Designing a nanobody against an EFG/EF2 domain protein

How can a binder grip a surface that mixes greasy side chains with acidic ones? Nonpolar groups benefit from burial, whereas carboxylates give up their water at a cost unless they find new partners. This site, a patch of helix, strand and loop on a translation elongation factor EFG/EF2 domain-containing protein from Actinomycetes, poses that problem. All complexes here are modeled, and the binding outcomes are predictions drawn from them, not measurements.

Target sequence: MTEPRRFPPHPIRGVHVLRVPRGNCAPYINVTLDFEPAPEGFVFEAVDGVLDDWEWPEDVPSFLNHLVAGIEEELRHEDYGVVVATRAVLRHARAHQVDSGEYSFMLGGKYAVQEALGRAFGLTRRERGLH

Starting nanobody: QVQLVESGGGVVQPGRSLRLSCAASGSIGKIALSGWYRQAPGKQRELVASISGSGGSTNYADSVKGRFTISRDNSKNTMYLQMNSLKPEDTAVYYCYAIMYPGTGGQRFWLEIYWGQGTQVTVSS

This is the structural model for those sequences.
């Protein structure tokens, strides 16, 4: 068997996911992540001060836990076939009181991984025939 | 499992000072953010002050800027709120909170928030 590729193969920095609602119920998403090689498994960190602008600190665990869950779930999607050896670093996050929540942060994580995979390997879900 | 215990509340006259303490015990993980909320009778809870996990970044409500100082002593797992020039509108129950990474060792990292029981601060003549 060929050995699966490790993700990320090199540091991938400044992965910015921005979604701004345009008058519908679409979620607001604004996160910036780095993906760095790790010895094994998955590690998540937030840089010091990334939470300073957060208007609702009591929502932080719920929102960030869903961000992490989105990242992990997307990385483990079997169609990518990568070995997860990843340190994800949250550089910046903003939330909107009405348009942000657990779901928007989960989507932010998934979209960030999709972008990072494209930068690393040129892979997208569409290119692999995923719907 | 983490417990937060506030102390240092009381009744004081306007213009006086109090220092609140928030001691953490148990399986203390890495702190991401910690701080103080307060709730006055009939009002919504308001954020008073926060301090980052490293202690390098602080944030304050406009109503307390210049009068209150948040700090943390990681060697004692204790956070402080120094409250100077107290006013009657500072009367409230003060709650500490801490947001922590509860686990390590290759497991999923989950942030958890922990709250203290609250300590009463009353500022009156």
């Amino acid at each position: 068997m060929t050995e699966p590729r490790r993700f990320p193969p090199h540091p991938i920095r400044g992965v910015h996911v921005l979604r701004v609602p345009r008058g519908n119920c679409a979620p607001y998403i604004n996160v910036t992540l780095d993906f760095e090689p790790a010895p094994e498994g998955f590690v998540f960190e937030a840089v010091d001060g990334v939470l300073d602008d957060w208007e609702w600190p009591e929502d932080v665990p719920s929102f960030l836990n869903h961000l992490v869950a989105g990242i992990e779930e997307e990385l483990r999607h079997e169609d990518y076939g990568v070995v997860v050896a990843t340190r994800a670093v949250l550089r910046h996050a903003r939330a909107h009181q009405v348009d942000s929540g657990e779901y928007s942060f989960m989507l932010g994580g998934k979209y960030a991984v999709q972008e990072a995979l494209g930068r690393a390997f040129g892979l997208t879900r569409r290119e692999r025939g995923l719907h | 499992q983490v417990q937060l215990v506030e102390s240092g509340g009381g009744v004081v006259q306007p213009g006086r000072s109090l220092r609140l303490s928030c001691a953490a015990s148990g399986s203390i993980g890495k702190i991401a953010l910690s701080g103080w909320y307060r709730q006055a009778p009939g009002k919504q809870r308001e954020l008073v002050a926060s301090i980052s996990g490293s202690g390098g970044s602080t944030n304050y409500a406009d109503s307390v800027k210049g009068r209150f100082t948040i700090s943390r002593d990681n060697s004692k797992n204790t956070m402080y709120l120094q409250m100077n020039s107290l006013k009657p509108e500072d009367t409230a129950v003060y709650y500490c909170y801490a947001i922590m990474y509860p686990g390590t060792g290759g497991q999923r990292f989950w942030l958890e928030i922990y709250w203290g029981q609250g300590t009463q601060v009353t500022v009156s003549s």

Numbering runs sequentially along each chain and follows no antibody scheme. Each trial makes one or more swaps in the incumbent, the best design so far.

Trial 1. Assuming the Ser54Tyr+Leu111Lys variant were built, would it be expected to beat the starting design at binding the target?

Result: Probably not; it is predicted to fall far short. Binder Ser54 in CDR2 hydrogen-bonds to target Asp48, while Leu111 in CDR3 rests against target Pro61 and Leu64 and bonds through its backbone to Asn65. The variant cannot be placed reliably. A bulky ring at a polar contact or a charge on a nonpolar patch could each be responsible.

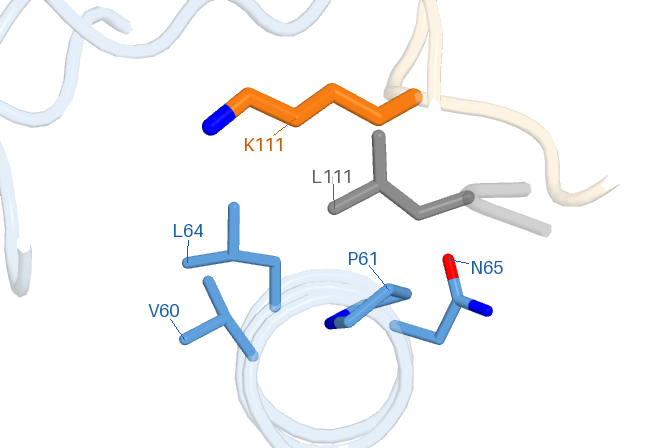
Leu111Lys near target Pro61, Leu64 and Asn65, with the old side chain gray, the new one orange and target residues blue. The close-ups each come from a single predicted structure, whose polar contacts are dashed; only those that persist from model to model count as bonds in the text.

Trial 2. Is the Leu33Phe variant modeled as a weaker or stronger partner for the target?

Result: Apparently neither, so leucine stays. Both side chains at this CDR1 position lie against target Leu51, and binder Asn59 loses its hydrogen bond to the backbone of target Asp52. The larger ring finds no new partner.

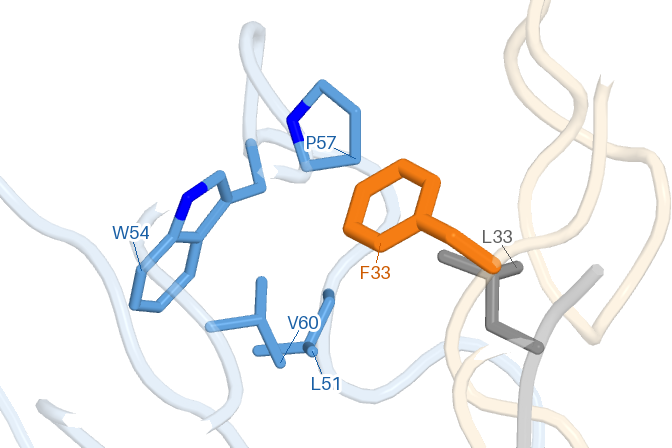
Leu33Phe near target Leu51, Trp54, Pro57 and Val60.

Trial 3. Does Ser52Asn+Ile113Met lose or gain predicted affinity relative to the incumbent?

Result: It gains predicted affinity, and both swaps carry forward. In CDR2, Asn52 hydrogen-bonds to target Asp48 as serine does. In CDR3, Met113 keeps isoleucine's contact with target Glu58 but trades Pro61 for Pro57, which binder Leu33 now also reaches. Better enclosure of that proline may help, though neither swap is tested alone.

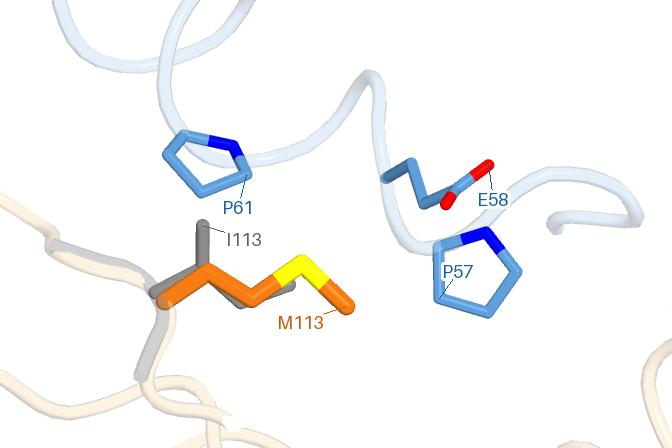
Ile113Met near target Pro57, Glu58 and Pro61.

Trial 4. Does Tyr101Asn make the binder stick better in the model?

Result: Yes, predicted binding improves greatly, and this variant becomes the incumbent. Tyr101 in CDR3 only grazes target Ala46, and asparagine makes no lasting contact with the target. The contacts do not explain the gain.

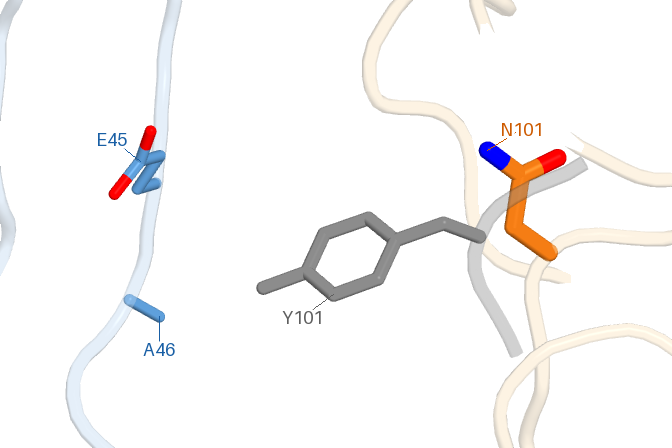
Tyr101Asn near target Glu45 and Ala46.

Trial 5. Is the Phe109Leu variant expected to gain or lose affinity?

Result: It is expected to lose a great deal, so phenylalanine stays. Its ring in CDR3 spans target Phe44, Leu64 and Val68, whereas leucine reaches only Phe44 and Val68. Binder Tyr37 also loses contact with target Pro57. A broad aromatic face probably covers this nonpolar patch better than a smaller, branched chain.

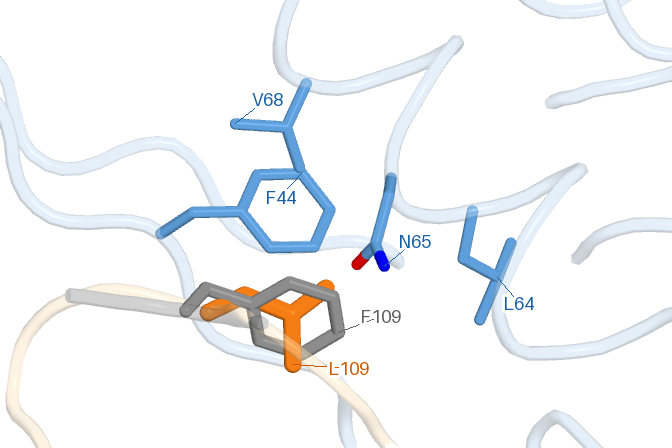
Phe109Leu near target Phe44, Leu64 and Val68.

Trial 6. Would the predictions prefer Tyr97Gly+Ile99Met over the incumbent for engaging the target?

Result: No, the incumbent is predicted to bind far better. In CDR3, Tyr97 presses on target Pro57, and Ile99 covers target Pro57, Val60 and Pro61. The variant has no dependable binding geometry. Removing a ring and reshaping its neighbor may dismantle this cluster, but the effects cannot be separated.

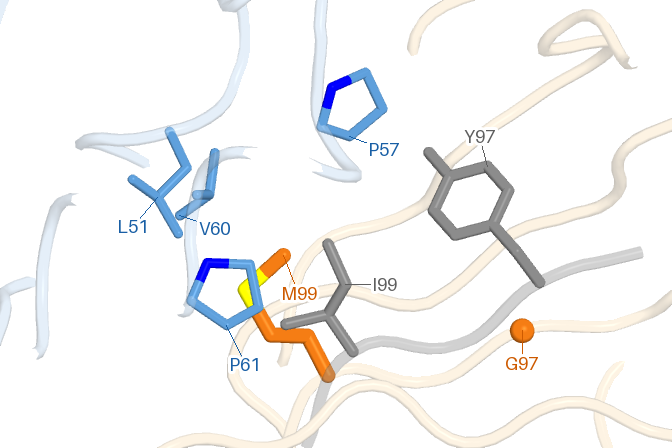
Tyr97Gly+Ile99Met near target Leu51, Pro57, Val60 and Pro61.

Trial 7. If the Tyr97Pro variant were built, would it be expected to beat the incumbent?

Result: Probably not; its computed binding falls far short. The swap removes the aromatic ring that meets target Pro57, and no trustworthy complex emerges. Proline also restricts the backbone and lacks an amide hydrogen, so local distortion may compound the lost packing.

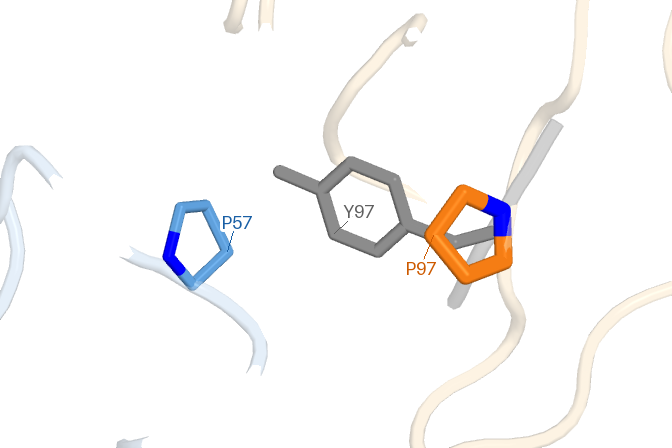
Tyr97Pro, overlaid on the incumbent's pose, near target Pro57.

Trial 8. Does Leu33Gln make a weaker or stronger predicted partner?

Result: Apparently neither, and the incumbent stands. Binder Leu33 sits against target Pro57, while glutamine merely brushes Leu51 and Pro57. Close nonpolar packing from this position seems dispensable.

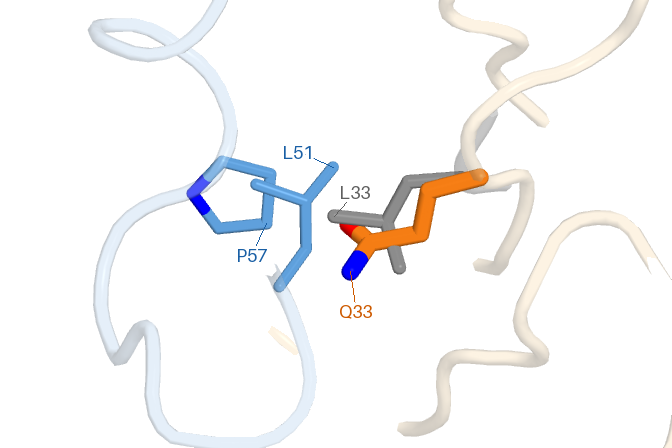
Leu33Gln near target Leu51 and Pro57.

Trial 9. Relative to the incumbent, does Asn59His+Leu111Ile lose or gain computed affinity?

Result: It loses computed affinity heavily and is set aside. Neither residue at CDR2 position 59 holds a target contact. Binder Ile111 retains leucine's contacts with target Pro61, Leu64 and Asn65. Elsewhere, however, binder Ser54 loses its backbone bond to target Asp48, and binder Ile99 and Phe109 leave target Pro61 and Leu64, respectively. Branching nearer the backbone at 111 might unsettle the fit, although histidine could also contribute.

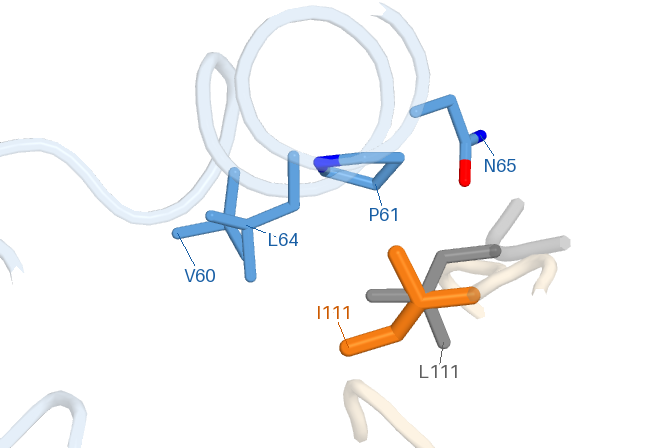
Leu111Ile near target Pro61, Leu64 and Asn65.

Trial 10. Is Ile31Val predicted to make the binder stick better?

Result: No, modeled binding stays roughly where it is, and isoleucine remains. Neither side chain at this CDR1 position steadily touches the target, so trimming a carbon plausibly matters little.

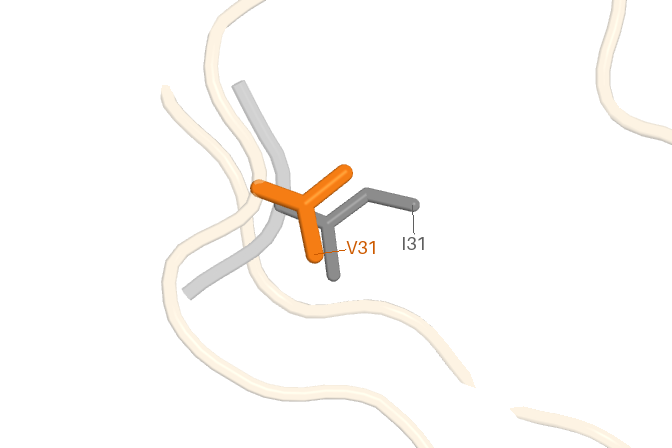
Ile31Val, with no target residue near enough to draw.

Trial 11. Should Gly53Tyr be expected to gain or lose affinity?

Result: It is predicted to lose affinity, so glycine stays. Gly53 in CDR2 skims target Asp48, and Tyr53 forms a backbone hydrogen bond to it. Yet binder Tyr37 and Met113 both lose their packing against target Pro57. Accommodating the ring may cost more than the new bond returns.

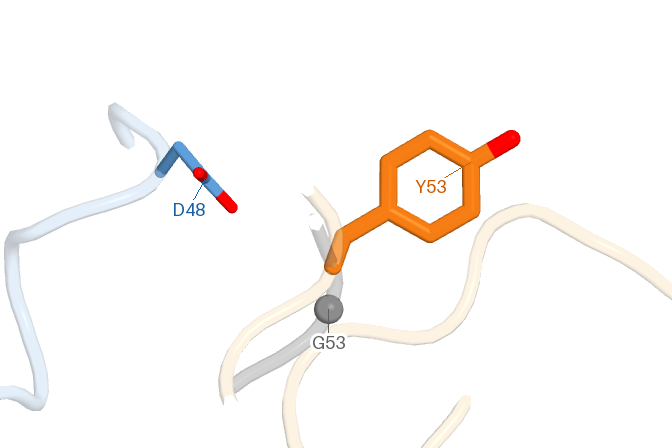
Gly53Tyr near target Asp48.

Trial 12. Would Tyr97Arg be preferred over the incumbent in the modeled complex?

Result: No, the incumbent is computed to bind far better. A flexible cation replaces the ring against target Pro57, and the variant's placement is uncertain. Glycine, proline and arginine all accompany large losses here, suggesting that tyrosine's packing matters, even beside acidic residues that might attract a positive charge.

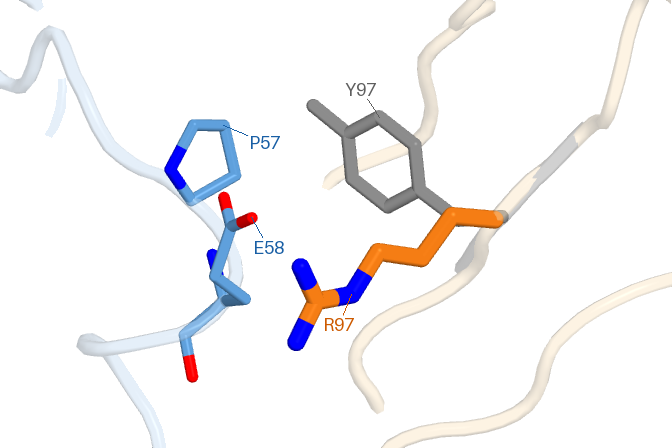
Tyr97Arg, overlaid on the incumbent's pose, near target Pro57 and Glu58.

Trial 13. Assuming Ala32Phe+Trp110Tyr were built, would it be predicted to outbind the incumbent?

Result: Probably not; they come out about even, and neither swap is kept. Ala32 in CDR1 hardly reaches target Leu51, whereas phenylalanine contacts Ala46, Leu51, Val60 and Leu64. In CDR3, Tyr110 rests on target Asn65 as tryptophan does, but Phe109 loses target Leu64. Added contacts need not bring a net gain.

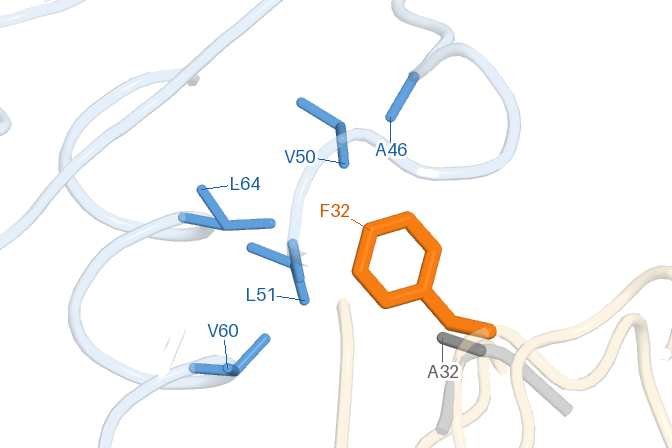
Ala32Phe near target Ala46, Leu51, Val60 and Leu64.

Trial 14. Is Leu33Lys+Ile99Trp a weaker or stronger partner in the predictions?

Result: Much weaker, as modeled, so the incumbent stands. Binder Lys33 exchanges packing on target Pro57 for a salt bridge to Asp52. Binder Trp99 keeps target Val60 and Pro61 but also loses Pro57. The nanobody shifts: its Phe109 gains target Asn65, its Leu47 leaves target Pro57, and its Ser54 no longer bonds to target Asp48. Tryptophan may be too large, or lysine may pull the binder out of position.

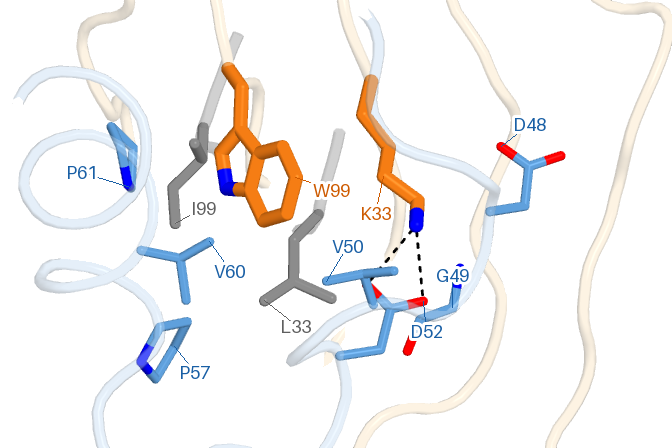
Leu33Lys+Ile99Trp near target Asp48, Asp52, Pro57, Val60 and Pro61.

Trial 15. Does Ala32Leu+Gly56Arg lose or gain modeled affinity against the incumbent?

Result: It gains modeled affinity, and both swaps carry forward. Binder Leu32 turns alanine's glancing touch into packing against target Val50 and Leu51. In CDR2, Arg56 just reaches target Asp48, where glycine has no steady contact. Binder Lys30 gains a hydrogen bond to the backbone of target Ala46, while binder Phe109 loses target Leu64. Nonpolar burial and charge attraction could both contribute.

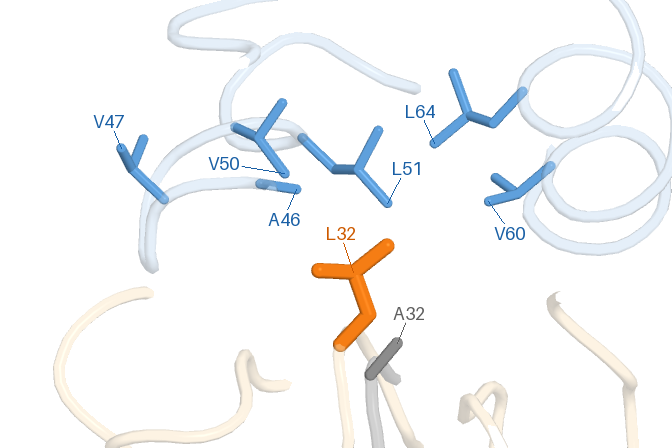
Ala32Leu near target Ala46, Val50 and Leu51.

Trial 16. Does Lys30Gly+Asn52His make the modeled binder stick better?

Result: No, predicted binding worsens, and the pair is dropped. Gly30 in CDR1 loses lysine's bond to target Ala46. Binder Asn52 bonds to both the side chain and backbone of target Asp48; histidine instead leans on Asp48 and Gly49 and bonds to the Gly49 backbone. Binder Leu32 also loses target Val50. Either swap may loosen the hold on this stretch.

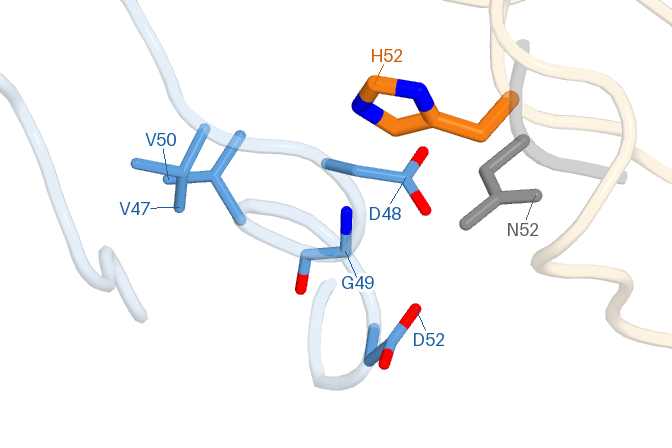
Asn52His near target Asp48, Gly49 and Val50.

Trial 17. Is Ile31Val+Leu33Gln likely to gain or lose predicted affinity?

Result: Likely neither; predicted affinity holds, and the incumbent stays. Binder position 31 still has no stable contact, and Gln33 keeps target Leu51 while giving up Pro57. This agrees with the tolerance each swap shows alone.

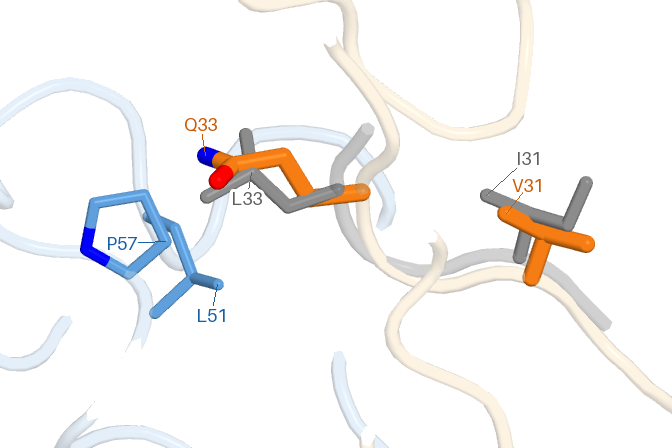
Ile31Val+Leu33Gln with target Leu51 and Pro57.

Trial 18. Would the predictions favor Leu33Gln+Gly105Ala over the incumbent?

Result: No; neither is predicted to bind better, so the swaps are not kept. Binder Gln33 again retains target Leu51 without Pro57, and neither residue at CDR3 position 105 engages the target steadily. Binder Asn52 loses its bond to the backbone of target Asp48 at no evident net cost.

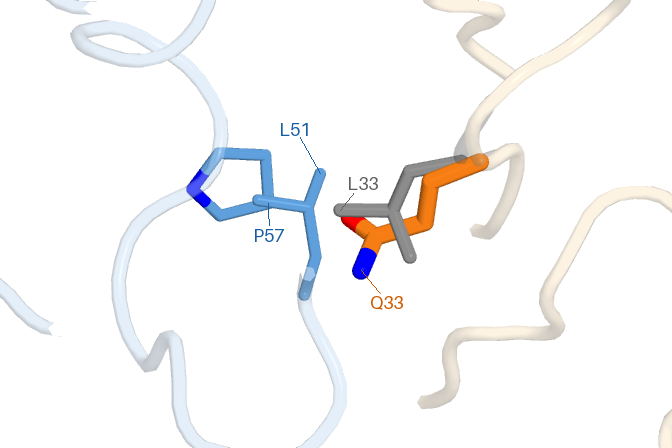
Leu33Gln near target Leu51 and Pro57.

The best design overall carries Ala32Leu+Ser52Asn+Gly56Arg+Tyr101Asn+Ile113Met. It is predicted to bind far better than the start, and its interface is modeled with confidence.

Final sequence: QVQLVESGGGVVQPGRSLRLSCAASGSIGKILLSGWYRQAPGKQRELVASINGSGRSTNYADSVKGRFTISRDNSKNTMYLQMNSLKPEDTAVYYCYAIMNPGTGGQRFWLEMYWGQGTQVTVSS

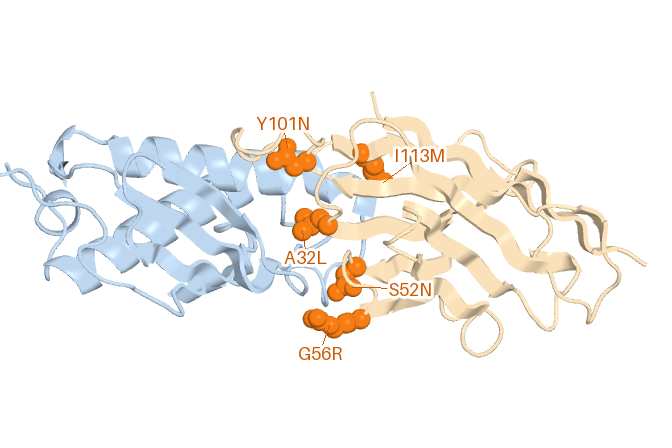
The whole final complex, with the target pale blue, the binder pale orange and side chains that differ from the start as orange spheres.

What does this target want? The predictions favor nonpolar cover around target Pro57 and its helix, supplied by binder Tyr97, Ile99, Leu111 and Met113 with framework Tyr37 and Leu47. They also favor the ring of binder Phe109 against target Phe44 and Val68. Among these positions, single swaps support the aromatics at 97 and 109 most directly.

Along the target's acidic loop and the strand before it, the predictions favor compact hydrogen-bonding residues, with binder Asn52 and Ser54 at target Asp48 and binder Ser57 at target Asp52. Binder Leu32 covers target Val50 and Leu51, and binder Lys30 reaches the backbone of target Ala46, though the evidence for both comes from paired swaps. Asparagine is strongly favored over tyrosine at binder position 101, for reasons the contacts leave open, while positions 31, 33, 105 and 110 tolerate some change.

The predictions argue against removing the binder's rings at 97 and 109 or adding bulk at 53, and, less directly, against altering 54, 99 or 111. They do not reward a new salt bridge or hydrogen bond that comes with disrupted packing around target Pro57.